Client: My target is a zinc finger DksA/TraR C4-type domain-containing protein: MHHQKRLNDEIAQIKLKILTMLSKSAYPTHQHLIQILDNTANNEWLDCAAEKLGPEYAFLISRMTKLEAAVSQIEIGQYGYCCDCEEKIPAKSLELDPATQRCTKCAQ

The starting binder is a nanobody: EVQLLESGGGEVQPGGSLRLSCAASGFTFSSYNMLWYRQAPGKQREWVSTILTKGTTLYAESVKGRFTISRDNAKNTLYLQMSSLRAEDTAVYYCAAWTINSRTPEVSNYWGQGTLVTVKP

Predicted complex (target, then binder):
Amino acid sequence: MHHQKRLNDEIAQIKLKILTMLSKSAYPTHQHLIQILDNTANNEWLDCAAEKLGPEYAFLISRMTKLEAAVSQIEIGQYGYCCDCEEKIPAKSLELDPATQRCTKCAQ
Amino acid sequence: EVQLLESGGGEVQPGGSLRLSCAASGFTFSSYNMLWYRQAPGKQREWVSTILTKGTTLYAESVKGRFTISRDNAKNTLYLQMSSLRAEDTAVYYCAAWTINSRTPEVSNYWGQGTLVTVKP
């Protein structure tokens, strides 16, 4: 439960940061992208952003991808289980990063 | 083409039992996590149970101890054994398949048509 709030809060912060970076761009296409993204549904937002944004956004897109994966894992009851070996992910790992997908052993 | 075909629904008295089946085709069944969801009239879909590719089983708290999920990879079939049924278990039950294999978990939302379970008072 508190992990879901953390995930959603960080997703919102990343969206705001991307929009802020676009708003500071001199390129007219980036100003148009703000309007597109502001009117894009949540379930399409990441795909739209990943398709249209340049490489300077790659780290933010990558982070948001992990966050949305973790939200999806909550929805199907898999959150907190390693994607590789299916053992429980240590609670400490999830406290450090709620988007953690692998246990310590499988993360190497 | 992916197909998920649920069966085994019906009417049952409180405390009764039913076994749901989901026959799968069109994908490598053993490589997918398999799930049961349910949806009661006027409510949002509710996750019921998941069985992971290596056999780990997970249950919603509302069904834990009463429902048992299983899979037979040789028959490409997912099962849900429901026991101690209650009126609140009345819903359409859906089989679903899911895997993580991309930068976003590909919710390969393969869904069946559903099978109705009615627990009569």
């Amino acid at each position: 439960m508190h992990h879901q709030k953390r995930l959603n809060d960080e997703i919102a912060q990343i969206k705001l940061k991307i929009l802020t970076m676009l708003s500071k761009s001199a390129y007219p296409t980036h100003q148009h992208l703000i309007q597109i993204l502001d009117n894009t549904a949540n379930n399409e937002w990441l795909d739209c952003a990943a398709e249209k944004l340049g490489p300077e956004y790659a780290f933010l897109i990558s982070r948001m991808t992990k966050l949305e994966a973790a939200v999806s894992q909550i929805e199907i009851g898999q959150y907190g289980y390693c994607c590789d070996c299916e053992e429980k992910i240590p609670a400490k790992s999830l406290e450090l990063d709620p988007a953690t997908q692998r246990c310590t052993k499988c993360a190497q | 083409e992916v197909q998920l075909l649920e069966s085994g629904g019906g009417e049952v008295q409180p405390g009764g039992s039913l076994r749901l089946s989901c026959a799968a085709s069109g994908f490598t069944f053993s490589s997918y996590n398999m799930l049961w969801y349910r949806q009661a009239p006027g409510k949002q879909r509710e996750w019921v149970s998941t069985i992971l590719t290596k056999g780990t089983t997970l249950y919603a708290e509302s069904v834990k101890g009463r429902f048992t999920i299983s899979r037979d990879n040789a028959k490409n079939t997912l099962y849900l054994q429901m026991s101690s049924l209650r009126a609140e278990d009345t819903a359409v039950y859906y089989c679903a398949a899911w895997t993580i294999n991309s930068r976003t978990p590909e919710v390969s939302n393969y869904w069946g048509q559903g099978t109705l379970v009615t627990v009569k008072p």

How does it sit on the target?

Consultant: All structures and binding effects here are predictions, not measurements. Numbering is sequential along each chain, with no antibody scheme.

The binder's L35, W47 and W98 gather around target I76, while Y37, W47 and T50 hydrogen-bond to the target backbone at E75 and I76. In CDR2, L52, T53, K54 and T56 meet target E86, and L58 lies against target Y81. In CDR3, I100 touches target Q73. Each variant is built on and compared with the template, the best design so far.

Client: What happens with L35S, where the CDR1 leucine rests on target I76?

Consultant: Predicted binding is weaker, and no reliable pose emerges. Small, polar serine probably cannot replace the leucine's hydrophobic contact.

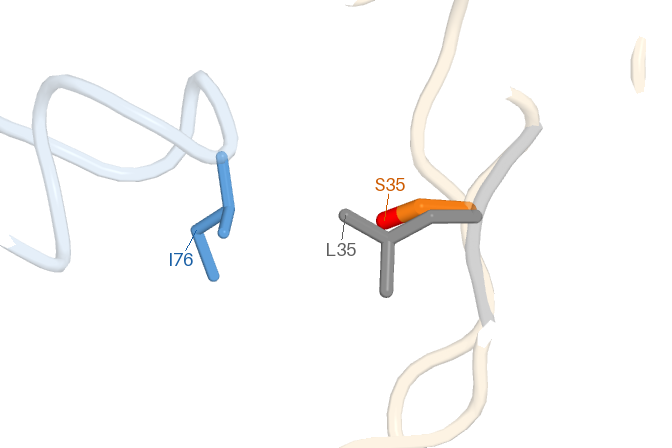
L35S overlaid on the earlier pose near target I76, with the old side chain gray, the new one orange and target residues blue. Each close-up shows one of several predicted models, with close polar atoms joined by dashes; the text goes by what most predictions agree on, which may be fewer bonds.

Client: And T50Y with R103N? T50 bonds to the backbone of target I76, while R103 in CDR3 has no stable contact.

Consultant: The calculation disfavors the pair and leaves the pose uncertain. Tyrosine may be too large for threonine's place, though the two effects cannot be separated.

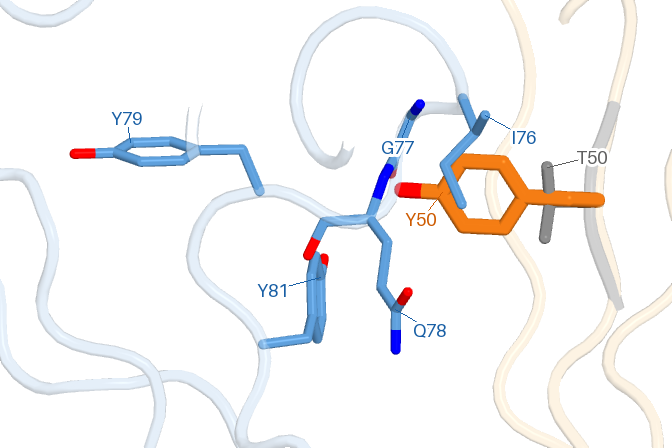
T50Y overlaid on the earlier pose near target I76, G77 and Y81.

Client: What about W98L, at another contact with target I76?

Consultant: It is expected to enhance affinity and becomes the template. Leucine keeps that contact, and binder L58 gains one with target G77. A smaller side chain may fit more easily among the present neighbors.

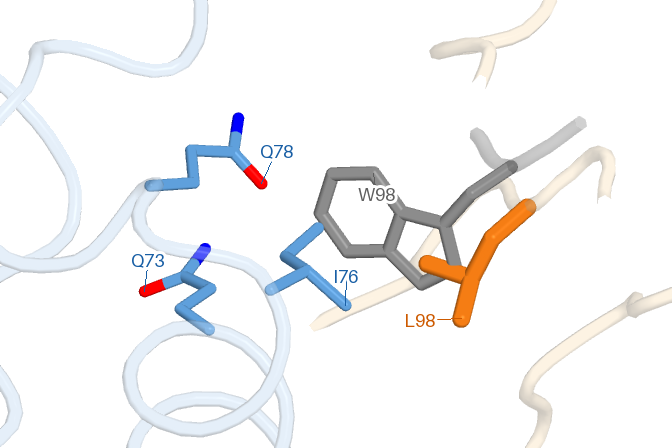
W98L beside target Q73, I76 and Q78.

Client: L52 lies against target Q78 and E86. How does L52Y fare?

Consultant: It is far inferior by the score, with no dependable placement. The aromatic ring plausibly crowds these target loop residues.

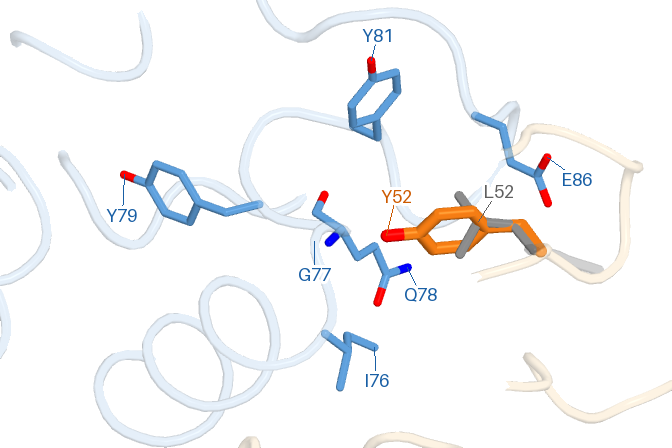
L52Y on the earlier pose near target Q78 and E86.

Client: And K54D? The lysine touches target C85 and E86, and its backbone bonds to E86.

Consultant: Predicted binding is much weaker, and the pose is unresolved. A negative charge beside the target's acidic D84 and E86 is probably repelled.

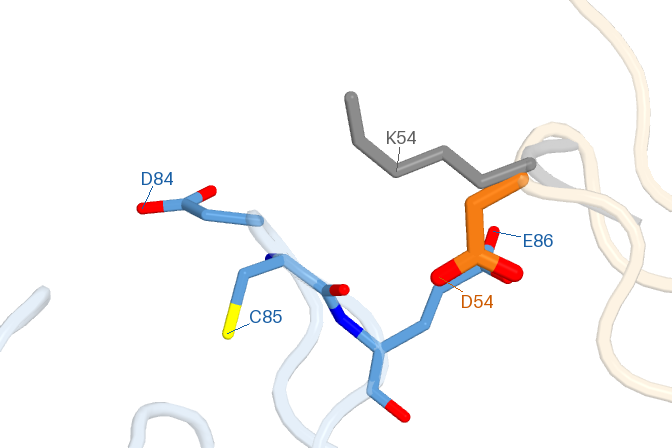
K54D on the earlier pose beside target D84, C85 and E86.

Client: What of L35V, L58V and R103S together? L35 touches target I76, L58 touches target G77 and Y81, and R103 has no steady partner.

Consultant: This variant is expected to reduce affinity and cannot be placed with confidence. Shortening both leucines may loosen the packing, but no single substitution can be blamed.

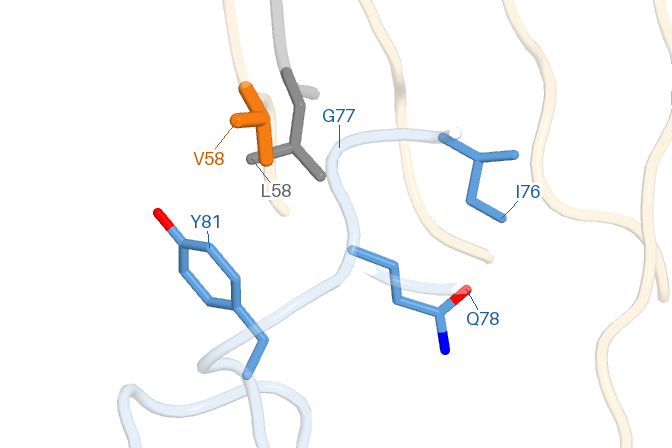
L58V near target G77, Q78 and Y81.

Client: P105 in CDR3 contacts target T65. What does P105Y do?

Consultant: The calculation favors it, so it joins the template. Tyrosine spans target T65, K66 and Q101. That broader surface seems to outweigh the loss of binder N33's hydrogen bond to target Q78, and of L58's and I100's contacts with target G77 and S72, respectively.

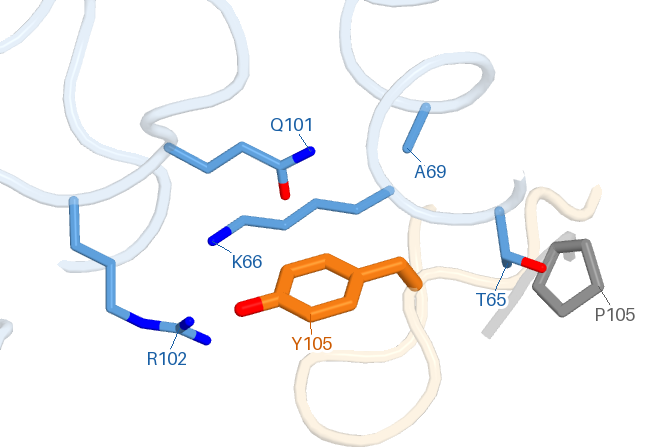
P105Y near target T65, K66 and Q101, with the old binder overlaid on the new pose.

Client: How about L52I, at the contact with target Q78 and E86?

Consultant: It is strongly disfavored by the calculation, and no clear pose forms. Isoleucine matches leucine in size but branches nearer the backbone, so shape appears to matter here.

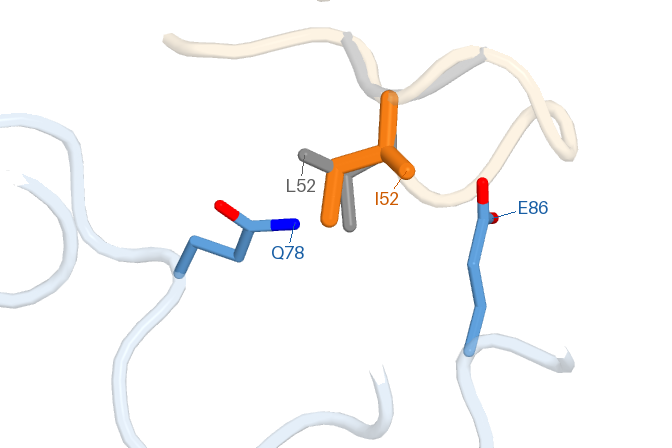
L52I on the earlier pose beside target Q78 and E86.

Client: Suppose K54D comes with Y105V. K54 meets target C85 and E86, and Y105 covers target T65, K66 and Q101.

Consultant: Predicted binding is far weaker, without a trustworthy pose. K54D alone carries a large penalty, so valine's share is unclear.

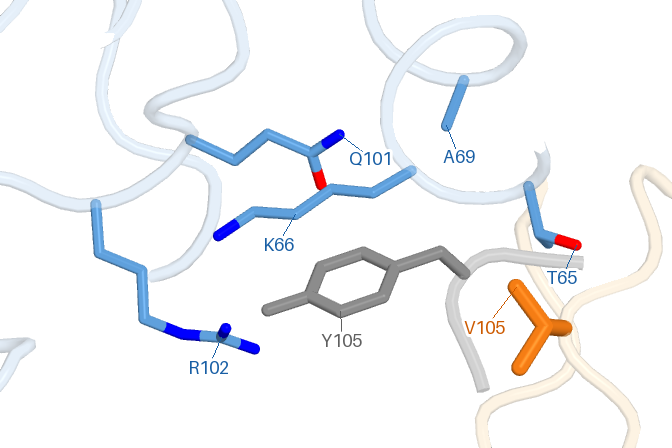
Y105V on the earlier pose near target T65, K66 and Q101.

Client: And T53P with L98Q? T53 bonds to target E86 through both backbone and side chain, and L98 touches target I76.

Consultant: The pair is superior by the score, and both are carried forward. P53 only grazes target E86, as Q98 does target S72, I76 and Q78. Binder N33 now touches target I76 and bonds to Q78, and L58 regains target G77, while W47 and S102 lose hydrogen bonds to target I76 and R102, respectively. Proline might steady CDR2, but the contacts do not readily explain the gain.

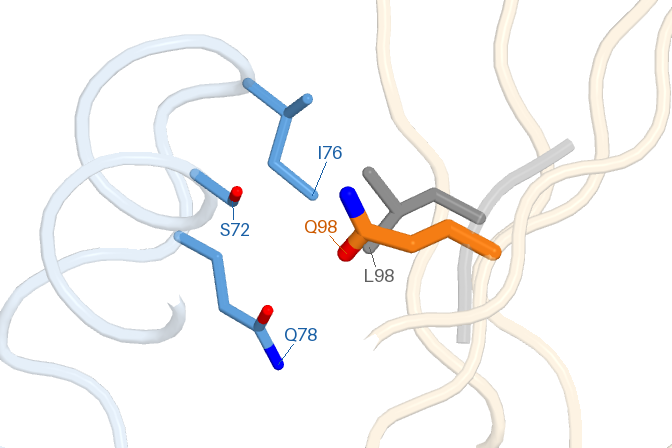
L98Q beside target S72, I76 and Q78.

Client: What about L52Y with G55N? L52 rests on target Q78 and E86, and G55 just brushes E86.

Consultant: They are expected to reduce affinity sharply, and the pose is uncertain. L52Y could account for that by itself, leaving the asparagine's effect unknown.

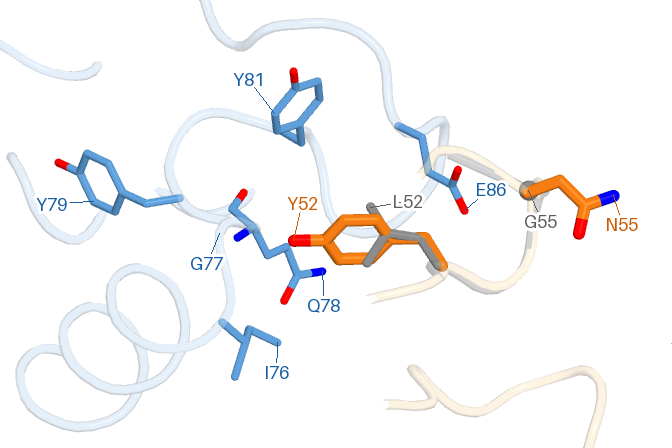
L52Y and G55N on the earlier pose near target Q78, Y81 and E86.

Client: Q98 lightly touches target S72, I76 and Q78. What does Q98W give?

Consultant: A variant that is inferior by the score. Tryptophan presses against target S72 and I76, and binder Y37 and W47 regain their bonds to the target backbone. However, N33 loses its bond to target Q78, and L58 leaves target G77. The large ring may compete with N33 for room.

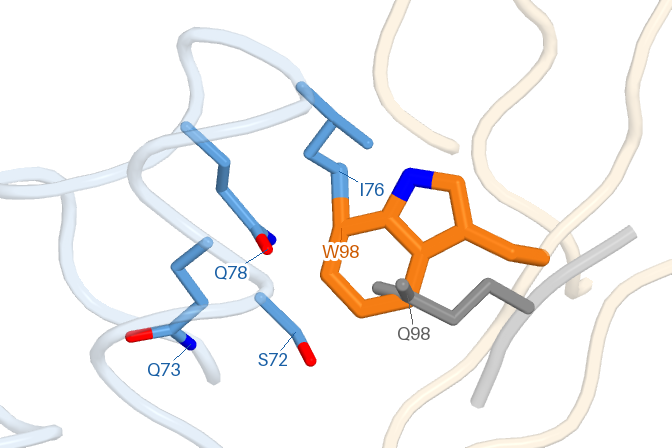
Q98W beside target S72, I76 and Q78.

Client: And P53H, where proline hardly reaches target E86?

Consultant: The calculation disfavors it, although histidine bonds to the backbone of target C83, its own backbone bonds to target E86, and binder Q98 settles against target I76. Proline's constraint on the loop may be worth more than these contacts.

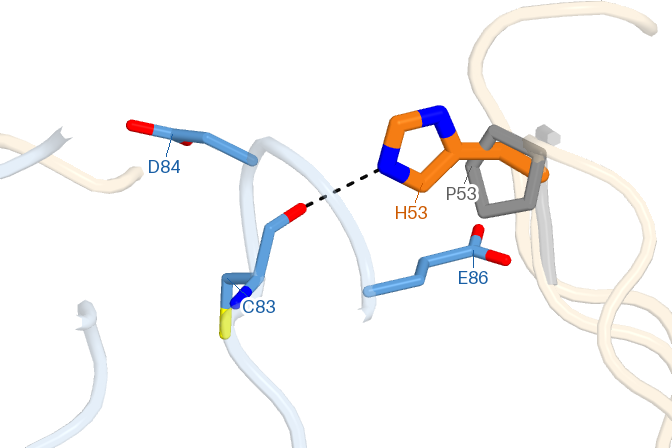
P53H near target C83, D84 and E86.

Client: How do R103E and Y105E fare? R103 has no lasting contact, while Y105 lies across target T65, K66 and Q101.

Consultant: Predicted binding is weaker. E103 also finds no partner, and E105 keeps target K66 and Q101 but loses T65. Losing the aromatic surface is a plausible cause, though the added negative charge may contribute.

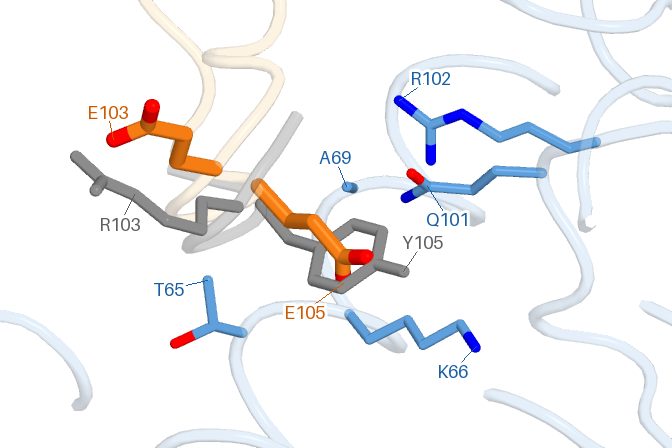
Y105E and R103E with target T65, K66 and Q101.

Client: N33 in CDR1 touches target I76 and bonds to Q78. What about N33Q?

Consultant: It is far inferior by the score. Glutamine keeps the bond but loses the I76 contact, while binder K54 gains a bond to the backbone of target D84. The longer side chain probably fits poorly in this space.

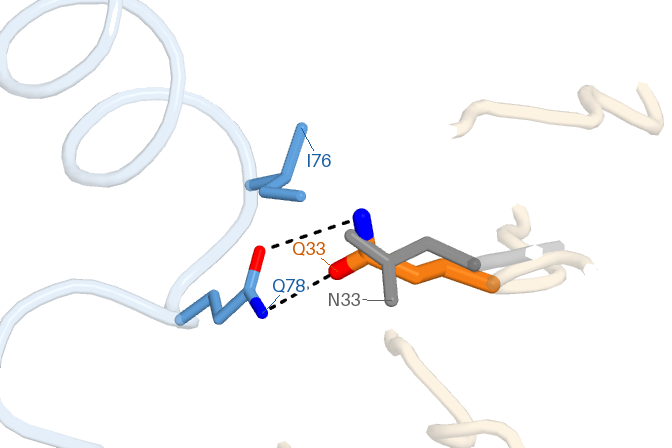
N33Q beside target I76 and Q78.

Client: And P53T with I100S? P53 skims target E86, and I100 rests on target A69 and Q73.

Consultant: Expect a large reduction in affinity. T53 restores its bonds to target E86 and Y105 gains target A69, but S100 holds no steady contact and L58 loses target G77. Removing hydrophobic packing on the helix may be costly, as may removing the proline.

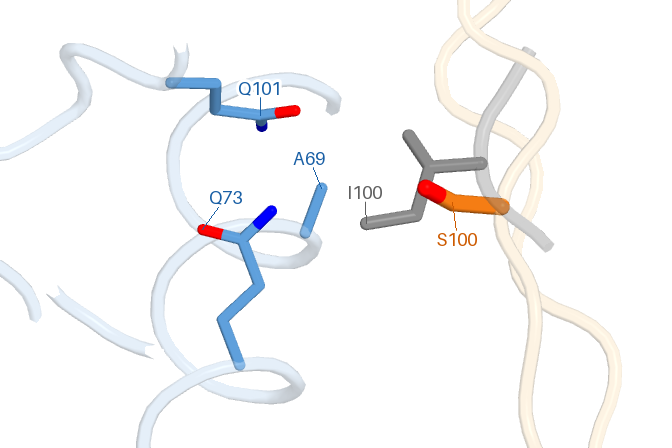
I100S near target A69, Q73 and Q101.

Client: What does P53E do at that glancing contact with target E86?

Consultant: The calculation strongly disfavors it and yields no reliable pose. As with K54D, repulsion from target D84 and E86 is a likely reason.

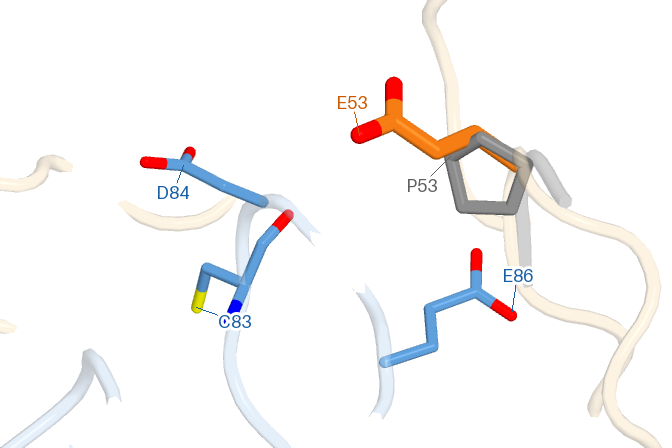
P53E on the earlier pose near target C83, D84 and E86.

Client: What of K54H, G55Y and E106N? K54 meets target C85 and E86, G55 brushes target E86, and E106 grazes target T65.

Consultant: Predicted binding is much weaker, and the placement is unresolved. Losing lysine's charge or glycine's flexibility could disturb CDR2, but the substitutions are not isolated.

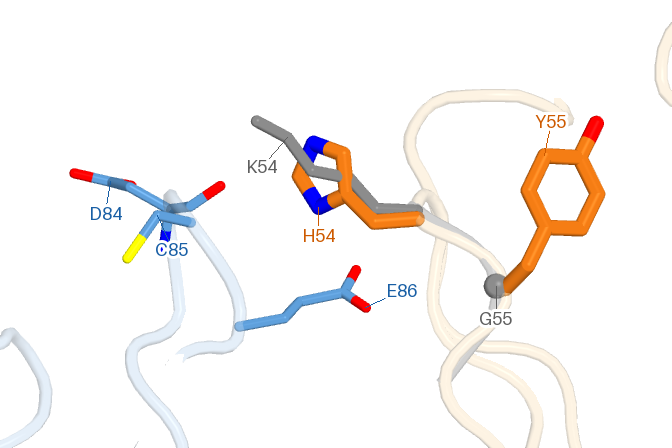
K54H and G55Y on the earlier pose beside target D84, C85 and E86.

Client: And N33S, Q98W and S102L? N33 contacts target I76 and Q78, Q98 skims target S72, I76 and Q78, and S102 scarcely reaches target R102.

Consultant: The combination is favored by the calculation and becomes the template. S33 keeps the bond to target Q78, W98 bonds to target S72 and lies against Q73, I76 and Q78, and L102 meets target C83 and R102. Binder Y37, W47 and K54 gain bonds to the target backbone, while K54, L58 and I100 lose contact with target C85, G77 and A69, respectively. Since Q98W alone is disfavored, serine may make room for the ring, or L102 may supply the gain.

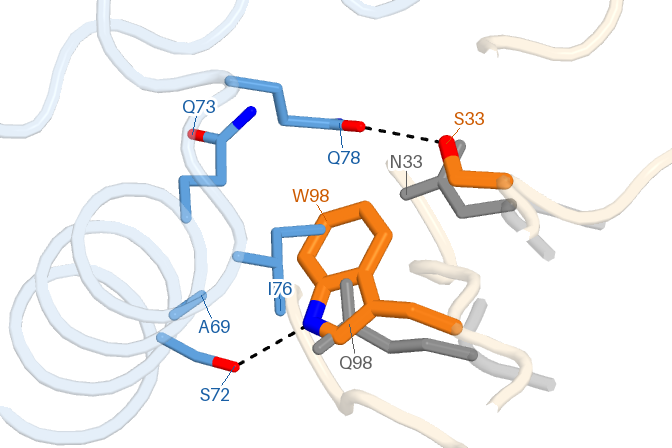
Q98W and N33S near target S72, Q73, I76 and Q78.

Client: Which design comes out best overall?

Consultant: That variant, whose predicted binding is far stronger than the starting design's: EVQLLESGGGEVQPGGSLRLSCAASGFTFSSYSMLWYRQAPGKQREWVSTILPKGTTLYAESVKGRFTISRDNAKNTLYLQMSSLRAEDTAVYYCAAWTINLRTYEVSNYWGQGTLVTVKP

It differs from the start by N33S, T53P, S102L and P105Y, and its interface is modelled with confidence.

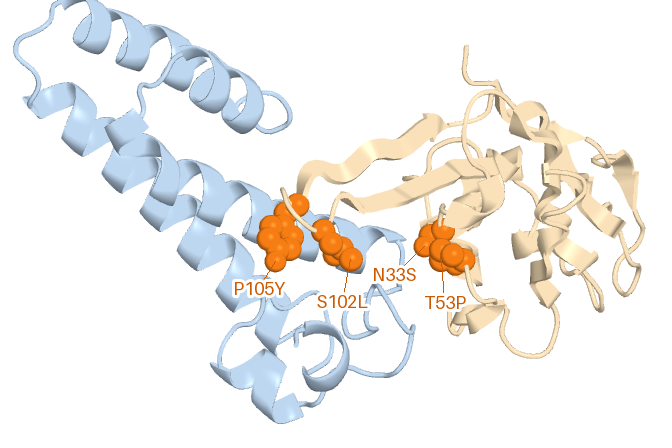
The final complex, with the target pale blue, the binder pale orange and side chains that differ from the start as orange spheres.

Client: So what does this target want from a binder?

Consultant: The predictions favor hydrophobic cover for target I76 from binder L35, W47 and W98, with Y37, W47 and T50 bonding to the nearby target backbone. Position 33 suits a short polar residue that bonds to target Q78. Tryptophan at 98 depends on context, being favored in the company of S33 and L102.

Around target E86, they favor leucine at binder position 52, proline at 53, lysine at 54 and a hydrogen-bonding threonine at 56, with L58 on target Y81. In CDR3, they favor hydrophobic I100 and L102 near target C83, and an aromatic residue at 105 across target T65, K66 and Q101.

They disfavor acidic residues at binder positions 53 and 54, tyrosine or isoleucine at 52, glutamine at 33 and serine at 35. Added hydrogen bonds alone do not ensure stronger predicted binding.